# Reading a Helix Face: Nanobody Design Against a Kinase-Family Protein

The target is a serine/threonine protein kinase from Actinomycetes, and the sequence shown may be only one domain of it. The binder is a nanobody, numbered sequentially along the chain.

The site poses a mixed chemical problem. One target helix offers a mostly nonpolar face of small and medium side chains (A32, L35, G36, V39, A40, M43, A44), but the acid E37 sits among them. A loop, R22 to Y25, borders one side, and R95 adds a positive charge elsewhere. A binder must cover the greasy surface without stranding the charges.

In the starting design, CDR1 and CDR2 lie over the helix and the loop, while CDR3 reaches V39, M43, H53 and R95. Each design below is compared with the incumbent, the best design so far. All structures and binding effects here are calculated; none has been tested in the lab.

Target: MADAACPGCGLALPATPGAPAREGYRSSPECAALLGEVVAFGMAHPVELARWHQTTTDAYLLQHVSADTKPIAMCFALNTLYLVLERGWTGLEGRAAHGHLANTVPRDEWLRFDVPASVGDVTVLEPALASSPEEQAAAVERWGRSVWAAWSHVHDDVRAMTDRQLGGWRP

Starting nanobody: QVQLVESGGGLVQAGGSLRLSCAASGSDFGIIVSGWYRQAPGKQRELVAAILFNGRTKYADSVKGRFTLSRDNAKNTVYLQMNSLKPEDTAVYYCNVFADDFYWGQGTQVTVSS

A model of the two together, with the target as the first chain:
């Protein structure tokens, strides 16, 4: 059986014939299946992993951007990577910020940034291979940091946009 | 924005069966994981069962062999068939999905009398 390279993140896994692509993401079905495993494991271990759900969502989205990805979704993934990884916010606080911003920033102000040629070498495979909640949390953090680094061309814009839009607001 | 509607709860005698349904609507993103949590009085909410988009299922040890999770993709609905019910299964059961975020249903009460 031939490996299928994910069109978004490049992860190559044995192809599952006839498996449908995930709607709204430039992702192989095999990559989406690994995301499902990571999420399900996190659902079973909420004490250790609930704070990392947002980073999982952000990293996957930013590696699988498609033509259908809305500017607000891209900005939300980028701004919570910034807040969690650089500002020490929890993923839950980042999700609360999304709710606040959705209610306060006009929809036509959200910008779509250019997708980098490489979206990072760490993929959903790393957290999928974890054998404990602690290992998965560490793998999600490495995944998030790798993706954030791959998007370095937008860092200054994302930091400025996020800080301006929040204006001192905290959950 | 995903909206979830649970149904199928109720009162049943020990040894009986119930079937819960959870219909999802309003998602612009494909659902990756669907599942059921439950919360009994005075206890923490716990995962009961989950089904991934590829059909793989996961169950809490306490319900394995008695509960079966299934999915109807055309209706965007998951079902939890609960057999051999015990008083310890008494709880509010919450549907939960992961798509672009986590979404929760309103909860449906299941009461198992001895």

## Where CDR1 and CDR2 meet the helix

What happens if two nonpolar residues of the binder become acids, V33->D in CDR1 and L52->E in CDR2? The pair is predicted to be harmful, and the incumbent stays. V33 had rested against the target's G36 and V39, and L52 against G36 and E37. With both acids in place, the model finds no reliable placement for either side chain. A likely reason is that negative charge suits neither a nonpolar surface nor the neighborhood of the target's own acid, E37. The two effects cannot be separated.

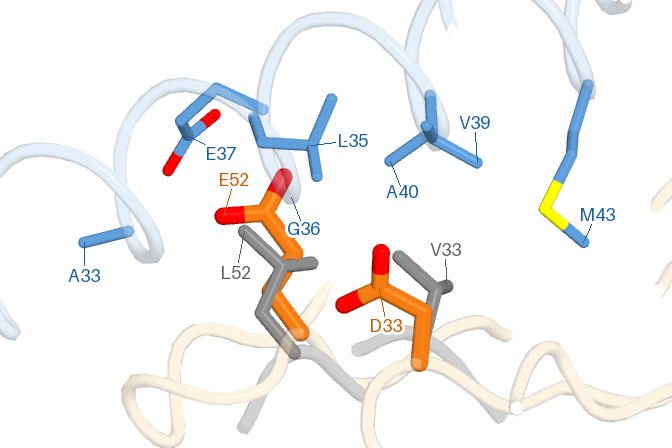
V33->D and L52->E laid onto the earlier design's pose, with old side chains gray, new ones orange, and target residues A33, L35, G36, E37, V39, A40 and M43 blue. The close-ups each come from a single predicted structure, whose polar contacts are dashed; the description keeps to bonds found in a majority of the models.

## The CDR3 aromatic

Does a single added hydroxyl matter at the tip of CDR3, in F102->Y? Predicted binding is improved, and this design becomes the incumbent. Both the old ring and the new one lie against the target's V39, M43 and H53. Tyrosine keeps the aromatic ring and adds a polar group, but the listed contacts are identical, so they do not explain the gain.

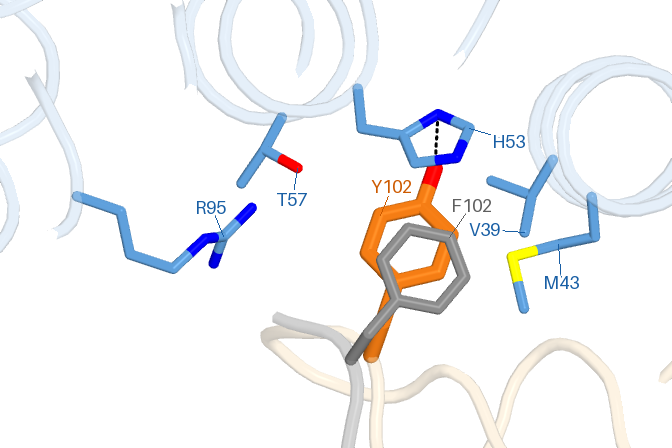
F102->Y beside target residues V39, M43, H53, T57 and R95.

## CDR1, CDR2 and the neighboring loop

Can CDR1 take a bigger, aromatic residue at its center, I32->Y? This substitution is strongly disfavored by the calculation, so the incumbent is kept. The isoleucine had nestled against the target's R22; the tyrosine has no dependable position in the model. Perhaps the larger, partly polar side chain does not fit where a compact aliphatic one did.

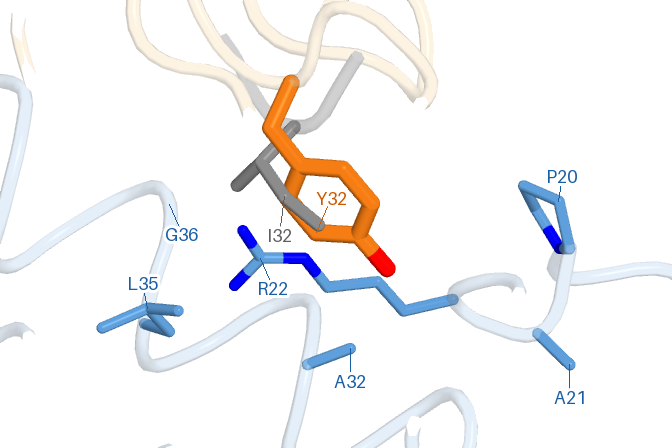
I32->Y beside target residues P20, A21, R22, A32, L35 and G36.

What if CDR1 loses a ring while CDR2 trades one positive charge for another, F29->L/R56->K? Predicted binding is reduced, and the incumbent remains. F29 had stacked its bulk against the target's Y25, whereas L29 holds no lasting contact. K56 keeps both the salt bridge and the close packing that R56 had with the target's E37. The lost aromatic contact is the visible change, though the pair does not prove it responsible.

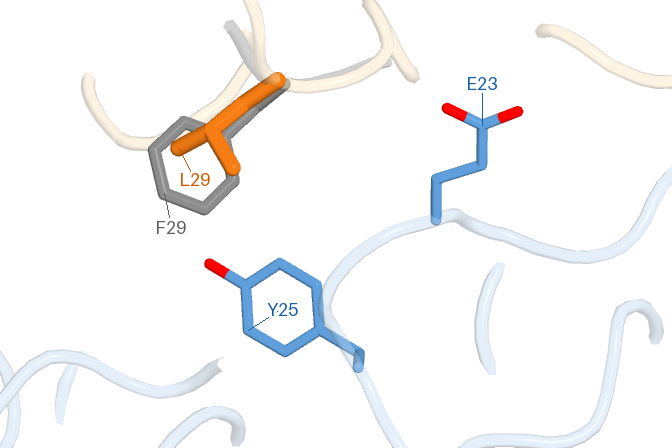
F29->L beside target residues E23 and Y25.

And if CDR2 gains a hydroxyl but gives up a charge, F53->Y/R56->Q? The combination is disfavored by the calculation and is not carried forward. Y53 actually gains something: its side chain hydrogen-bonds to the backbone of the target's A21 and R22, and it still touches P20, P29 and A32, though not A33. Q56, however, has only a marginal contact with the target's E37, where R56 had a salt bridge. A neutral side chain cannot replace that charge pair, which may outweigh the gains at 53.

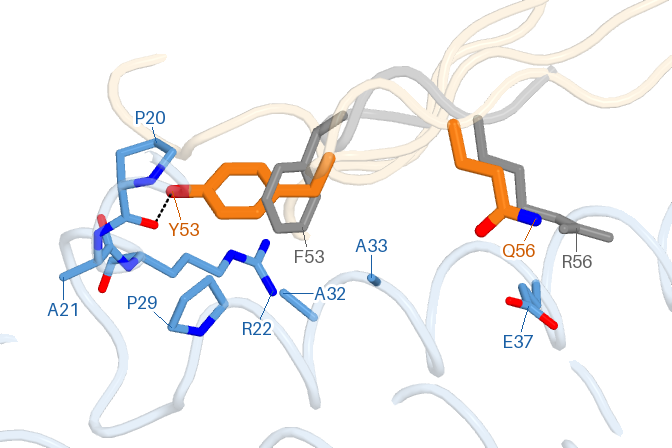
F53->Y and R56->Q beside target residues P20, A21, R22, P29, A32, A33 and E37.

How do two new tyrosines fare, one in CDR1 and one in CDR2, F29->Y/K58->Y? Together they are predicted to be helpful, and the design becomes the incumbent. Y29 still covers the target's Y25 and now reaches G24. Y58 exchanges K58's salt bridge with E37 for a hydrogen bond to the same acid, and gives up contact with A40. Nearby, the binder's D28 pairs with the target's K70, G30 forms a backbone-to-backbone hydrogen bond with E23, and F53 meets R22, while A99 loses its backbone hydrogen bond to R22. Tyrosine can offer both a ring and a polar group, which may suit this mixed surface, but the share due to each substitution is unknown.

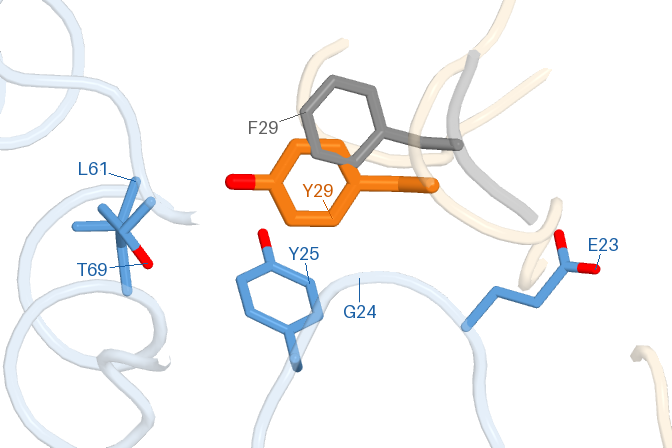
F29->Y beside target residues E23, G24, Y25, L61 and T69.

## Backbone contacts and charges at the edges

Can a CDR1 glycine become a lysine while a CDR3 acid becomes nonpolar, G30->K/D101->I? Predicted binding is greatly reduced, so the incumbent stands. G30 had used its backbone to hydrogen-bond with the target's R22 and E23, and D101 had formed a salt bridge with the target's R95. Neither replacement settles into a trustworthy position. Isoleucine has no charge to offer R95, a probable part of the loss, but the two changes are not isolated here.

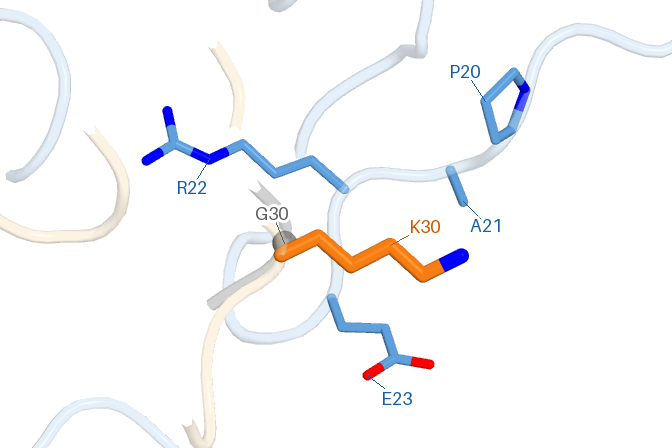
G30->K beside target residues P20, A21, R22 and E23.

What follows from a milder pair, R56->K in CDR2 with F98->L in CDR3? It is predicted to be severely harmful, and the incumbent is retained. K56 preserves the salt bridge with the target's E37 and adds packing against it. F98 had covered the target's L35 and V39; L98 keeps V39, drops L35 and picks up T57. Elsewhere, the binder's D28, Y29 and V33 gain contacts with K70 and M43, but F53 loses P29 and D101 loses its salt bridge with R95. The smaller, non-aromatic side chain at 98 may fill this surface less well.

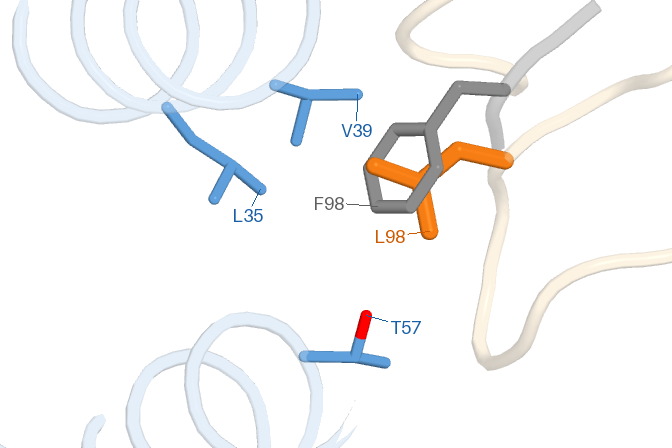
F98->L beside target residues L35, V39 and T57.

## CDR1 under closer study

Suppose CDR1 is both trimmed and charged, Y29->A/V33->E. The calculation strongly disfavors this, and the incumbent is unchanged. Y29 had covered the target's G24 and Y25, and V33 had met G36 and V39. The model can place neither replacement with confidence. An acid facing that nonpolar helix surface is a plausible problem, as is the missing ring at 29, but the design does not divide the blame.

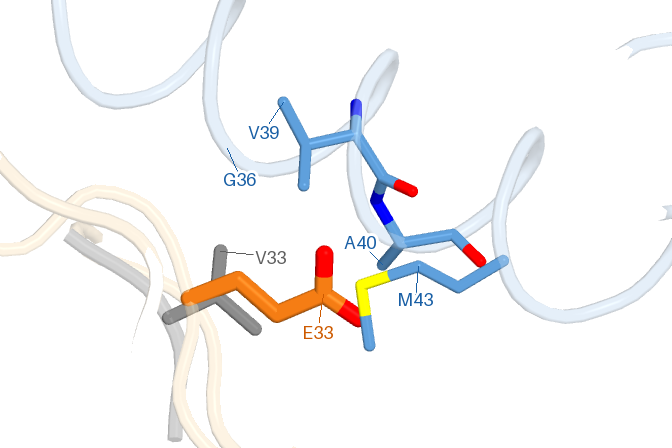
V33->E laid onto the earlier design's pose, beside target residues G36, V39, A40 and M43.

What about neighboring changes in the same loop, Y29->R/G30->A? Predicted binding falls sharply, and the design is set aside. The incumbent's Y29 lies on the target's G24 and Y25, while the backbone of G30 hydrogen-bonds with R22 and E23. Neither new residue has a well-defined place in the model. Arginine lacks tyrosine's aromatic ring, and alanine adds bulk where glycine had none; either could contribute.

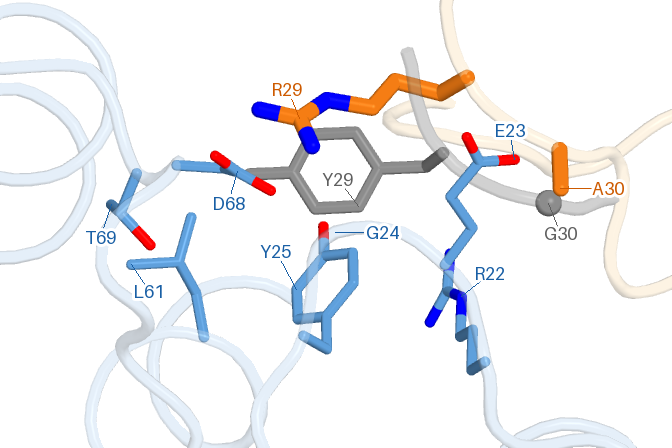
Y29->R and G30->A beside target residues R22, E23, G24, Y25, L61, D68 and T69.

## CDR2 beside the acid

With nothing else altered, is R56->K a neutral swap? It is predicted to be harmful, and R56 stays in the incumbent. Lysine keeps the salt bridge with the target's E37 and even packs against it. In the surroundings, A99 regains a backbone hydrogen bond to the target's R22, while F53 loses contact with R22. These contacts do not account for the result. The drop is smaller than when F98->L came along too, which suggests that the change at 98 adds harm of its own.

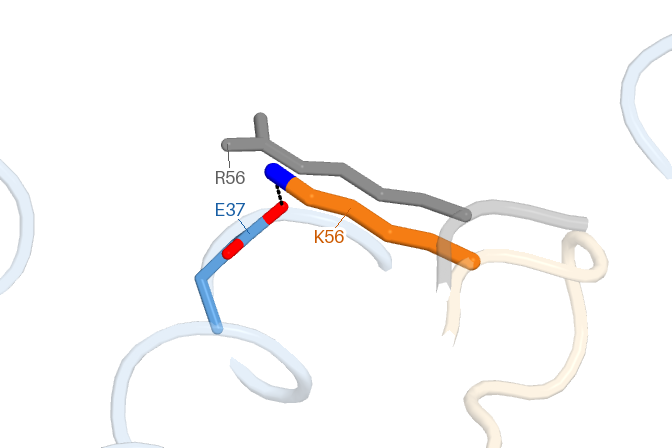
R56->K beside target residue E37.

How much does the CDR2 tyrosine contribute, judged by Y58->A? Predicted binding is reduced, and the tyrosine is kept. Y58 had hydrogen-bonded to the target's E37; A58 has no stable partner. The model does show compensation: I32 touches A32, and the backbones of A99 and Y102 hydrogen-bond to R22 and R95. F53, though, loses R22. Alanine is small and has no polar side-chain group to offer the acid, which fits the decline.

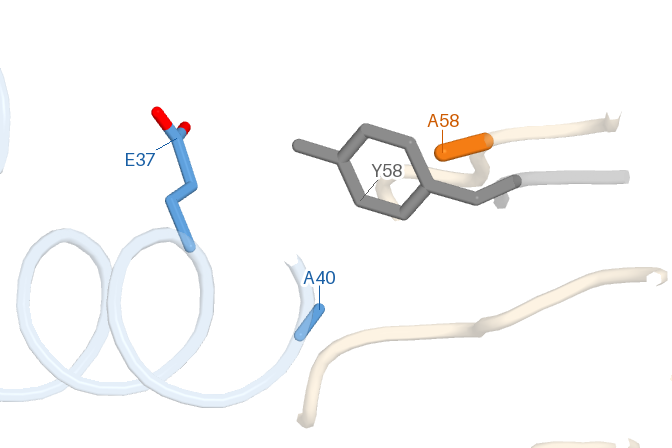
Y58->A beside target residues E37 and A40.

## The CDR1 ring, then CDR1 and CDR2 together

Taken alone, can an arginine stand in for the CDR1 tyrosine, Y29->R? The substitution is disfavored by the calculation, and the incumbent holds. R29 still lies against the target's G24 and Y25, so the direct contacts look preserved. Around it, G30 loses its backbone pairing with E23 and F53 loses R22, while A99 gains a backbone hydrogen bond to R22. The missing aromatic ring may matter. The loss is milder than with G30->A added, a hint that position 30 tolerates alanine poorly.

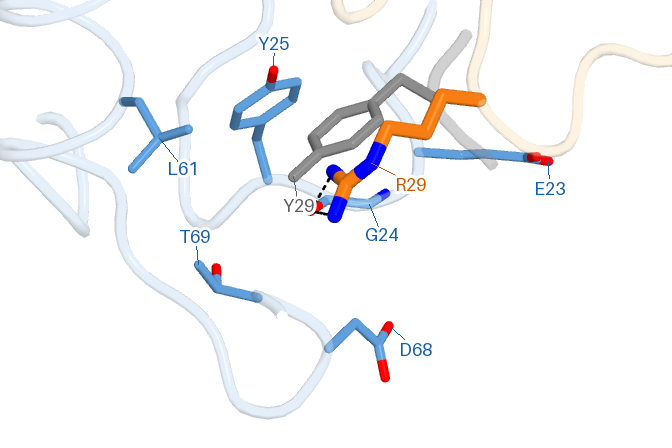
Y29->R beside target residues E23, G24, Y25, L61, D68 and T69.

What if one aliphatic residue is reshaped in CDR1 and another is cut back in CDR2, I32->L/L52->A? Predicted binding is greatly improved, and this design becomes the incumbent. L32 touches the target's R22, A32, L35 and G36, where I32 met only R22 and L35. A52 retains E37 but leaves G36. The whole pose shifts: V33 gains A40 and M43, and L47 gains M43, while D28's salt bridge with K70, G30's backbone pairing with E23 and F53's contact with R22 disappear. Less bulk at 52 may let the binder settle differently on the helix, but the two substitutions are not separated.

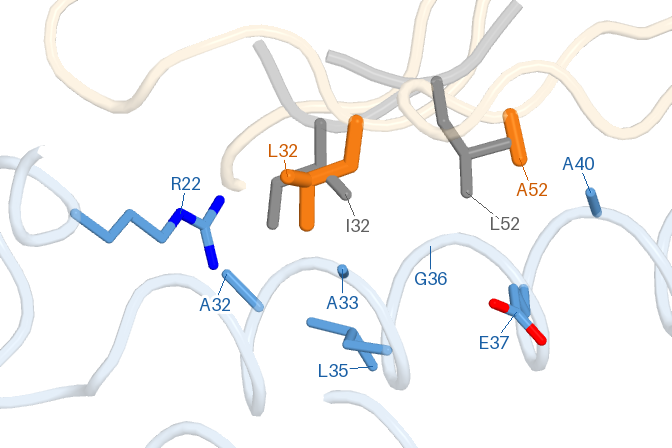
I32->L and L52->A beside target residues R22, A32, A33, L35, G36, E37 and A40.

## CDR3 against the helix and R95

Will a small branched residue do in CDR3, F98->V? It is predicted to be very harmful, so the phenylalanine remains. F98 had spanned the target's V39, H53 and T57; V98 reaches only V39. Y29 and G30 gain hydrogen bonds with K70, R22 and E23, yet L32 loses A32, and V33 loses G36 and A40. Valine is smaller and lacks a ring, so it probably leaves part of this surface uncovered.

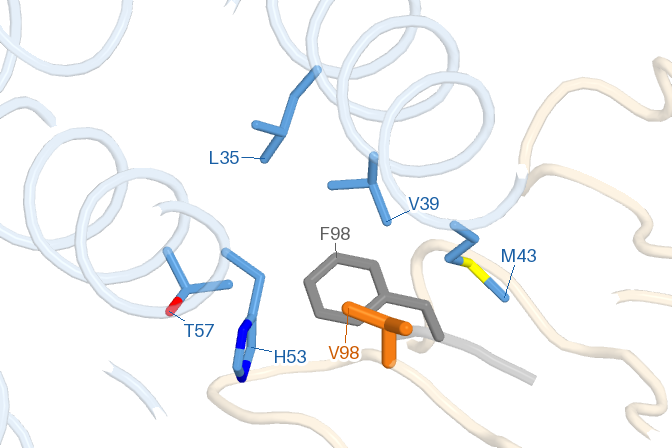
F98->V beside target residues L35, V39, M43, H53 and T57.

Does the CDR3 acid need its charge, or will the similarly sized amide serve, D101->N? Predicted binding is reduced, and the incumbent keeps its aspartate. D101 had formed a salt bridge with the target's R95; N101 makes no lasting contact. The amide is neutral, so it cannot form that charge pair, which is a simple reading of the loss.

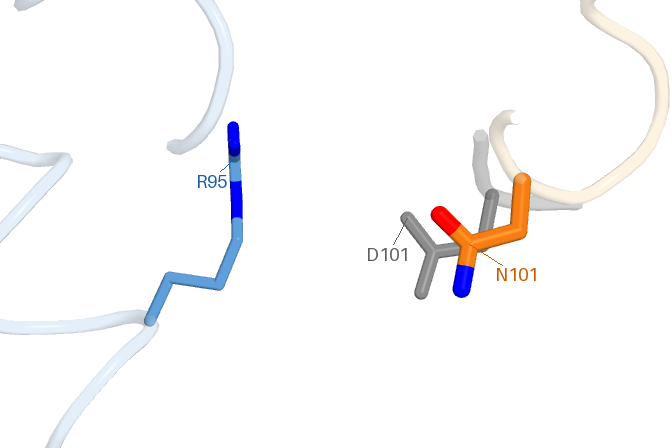
D101->N beside target residue R95.

## The best design and what the site wants

The best design overall is the one carrying F29->Y, I32->L, L52->A, K58->Y and F102->Y. It is predicted to bind far better than the starting design.

Best nanobody: QVQLVESGGGLVQAGGSLRLSCAASGSDYGILVSGWYRQAPGKQRELVAAIAFNGRTYYADSVKGRFTLSRDNAKNTVYLQMNSLKPEDTAVYYCNVFADDYYWGQGTQVTVSS

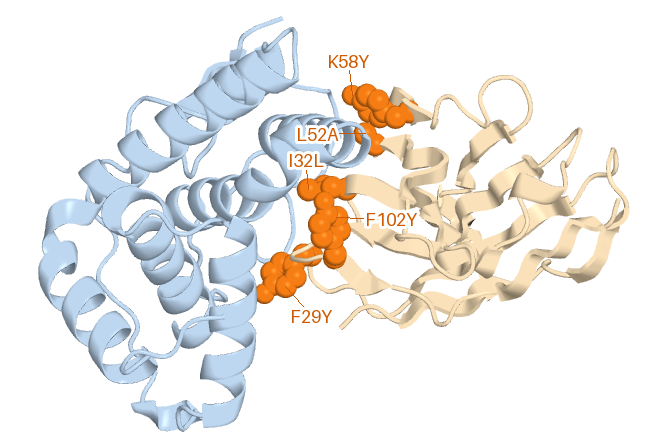
The whole final complex, with the target pale blue, the binder pale orange, and the side chains that differ from the start shown as orange spheres.

Over the target's helix, the predictions favor nonpolar side chains at 32 and 33. Leucine at 32 appears in the best design, though it arrived together with alanine at 52, and tyrosine at 32 does badly. Acids at 33 and 52 appear only in losing pairs, so avoiding them is sensible but not proven position by position.

In CDR3, the predictions favor a full aromatic at 98, since valine alone is costly there. They also favor tyrosine at 102 and a negative charge at 101 to face the target's R95.

Near the target's loop, they favor an aromatic at 29: arginine alone is worse, even while touching the same residues. Glycine at 30 looks worth keeping, but its replacements were only tried alongside other changes.

Around the target's E37, tyrosine at 58 is preferred to alanine. In the best design it lies against A40, F41 and A44 instead, and N54 supplies the hydrogen bond to E37. Arginine at 56 is preferred to lysine, for reasons the contacts do not reveal; that comparison predates the shifted pose, in which R56 is no longer among the main contacts.

The broad lesson is to match each patch: nonpolar cover for the helix, rings where the surface is wide, and a charge only where an opposite one waits.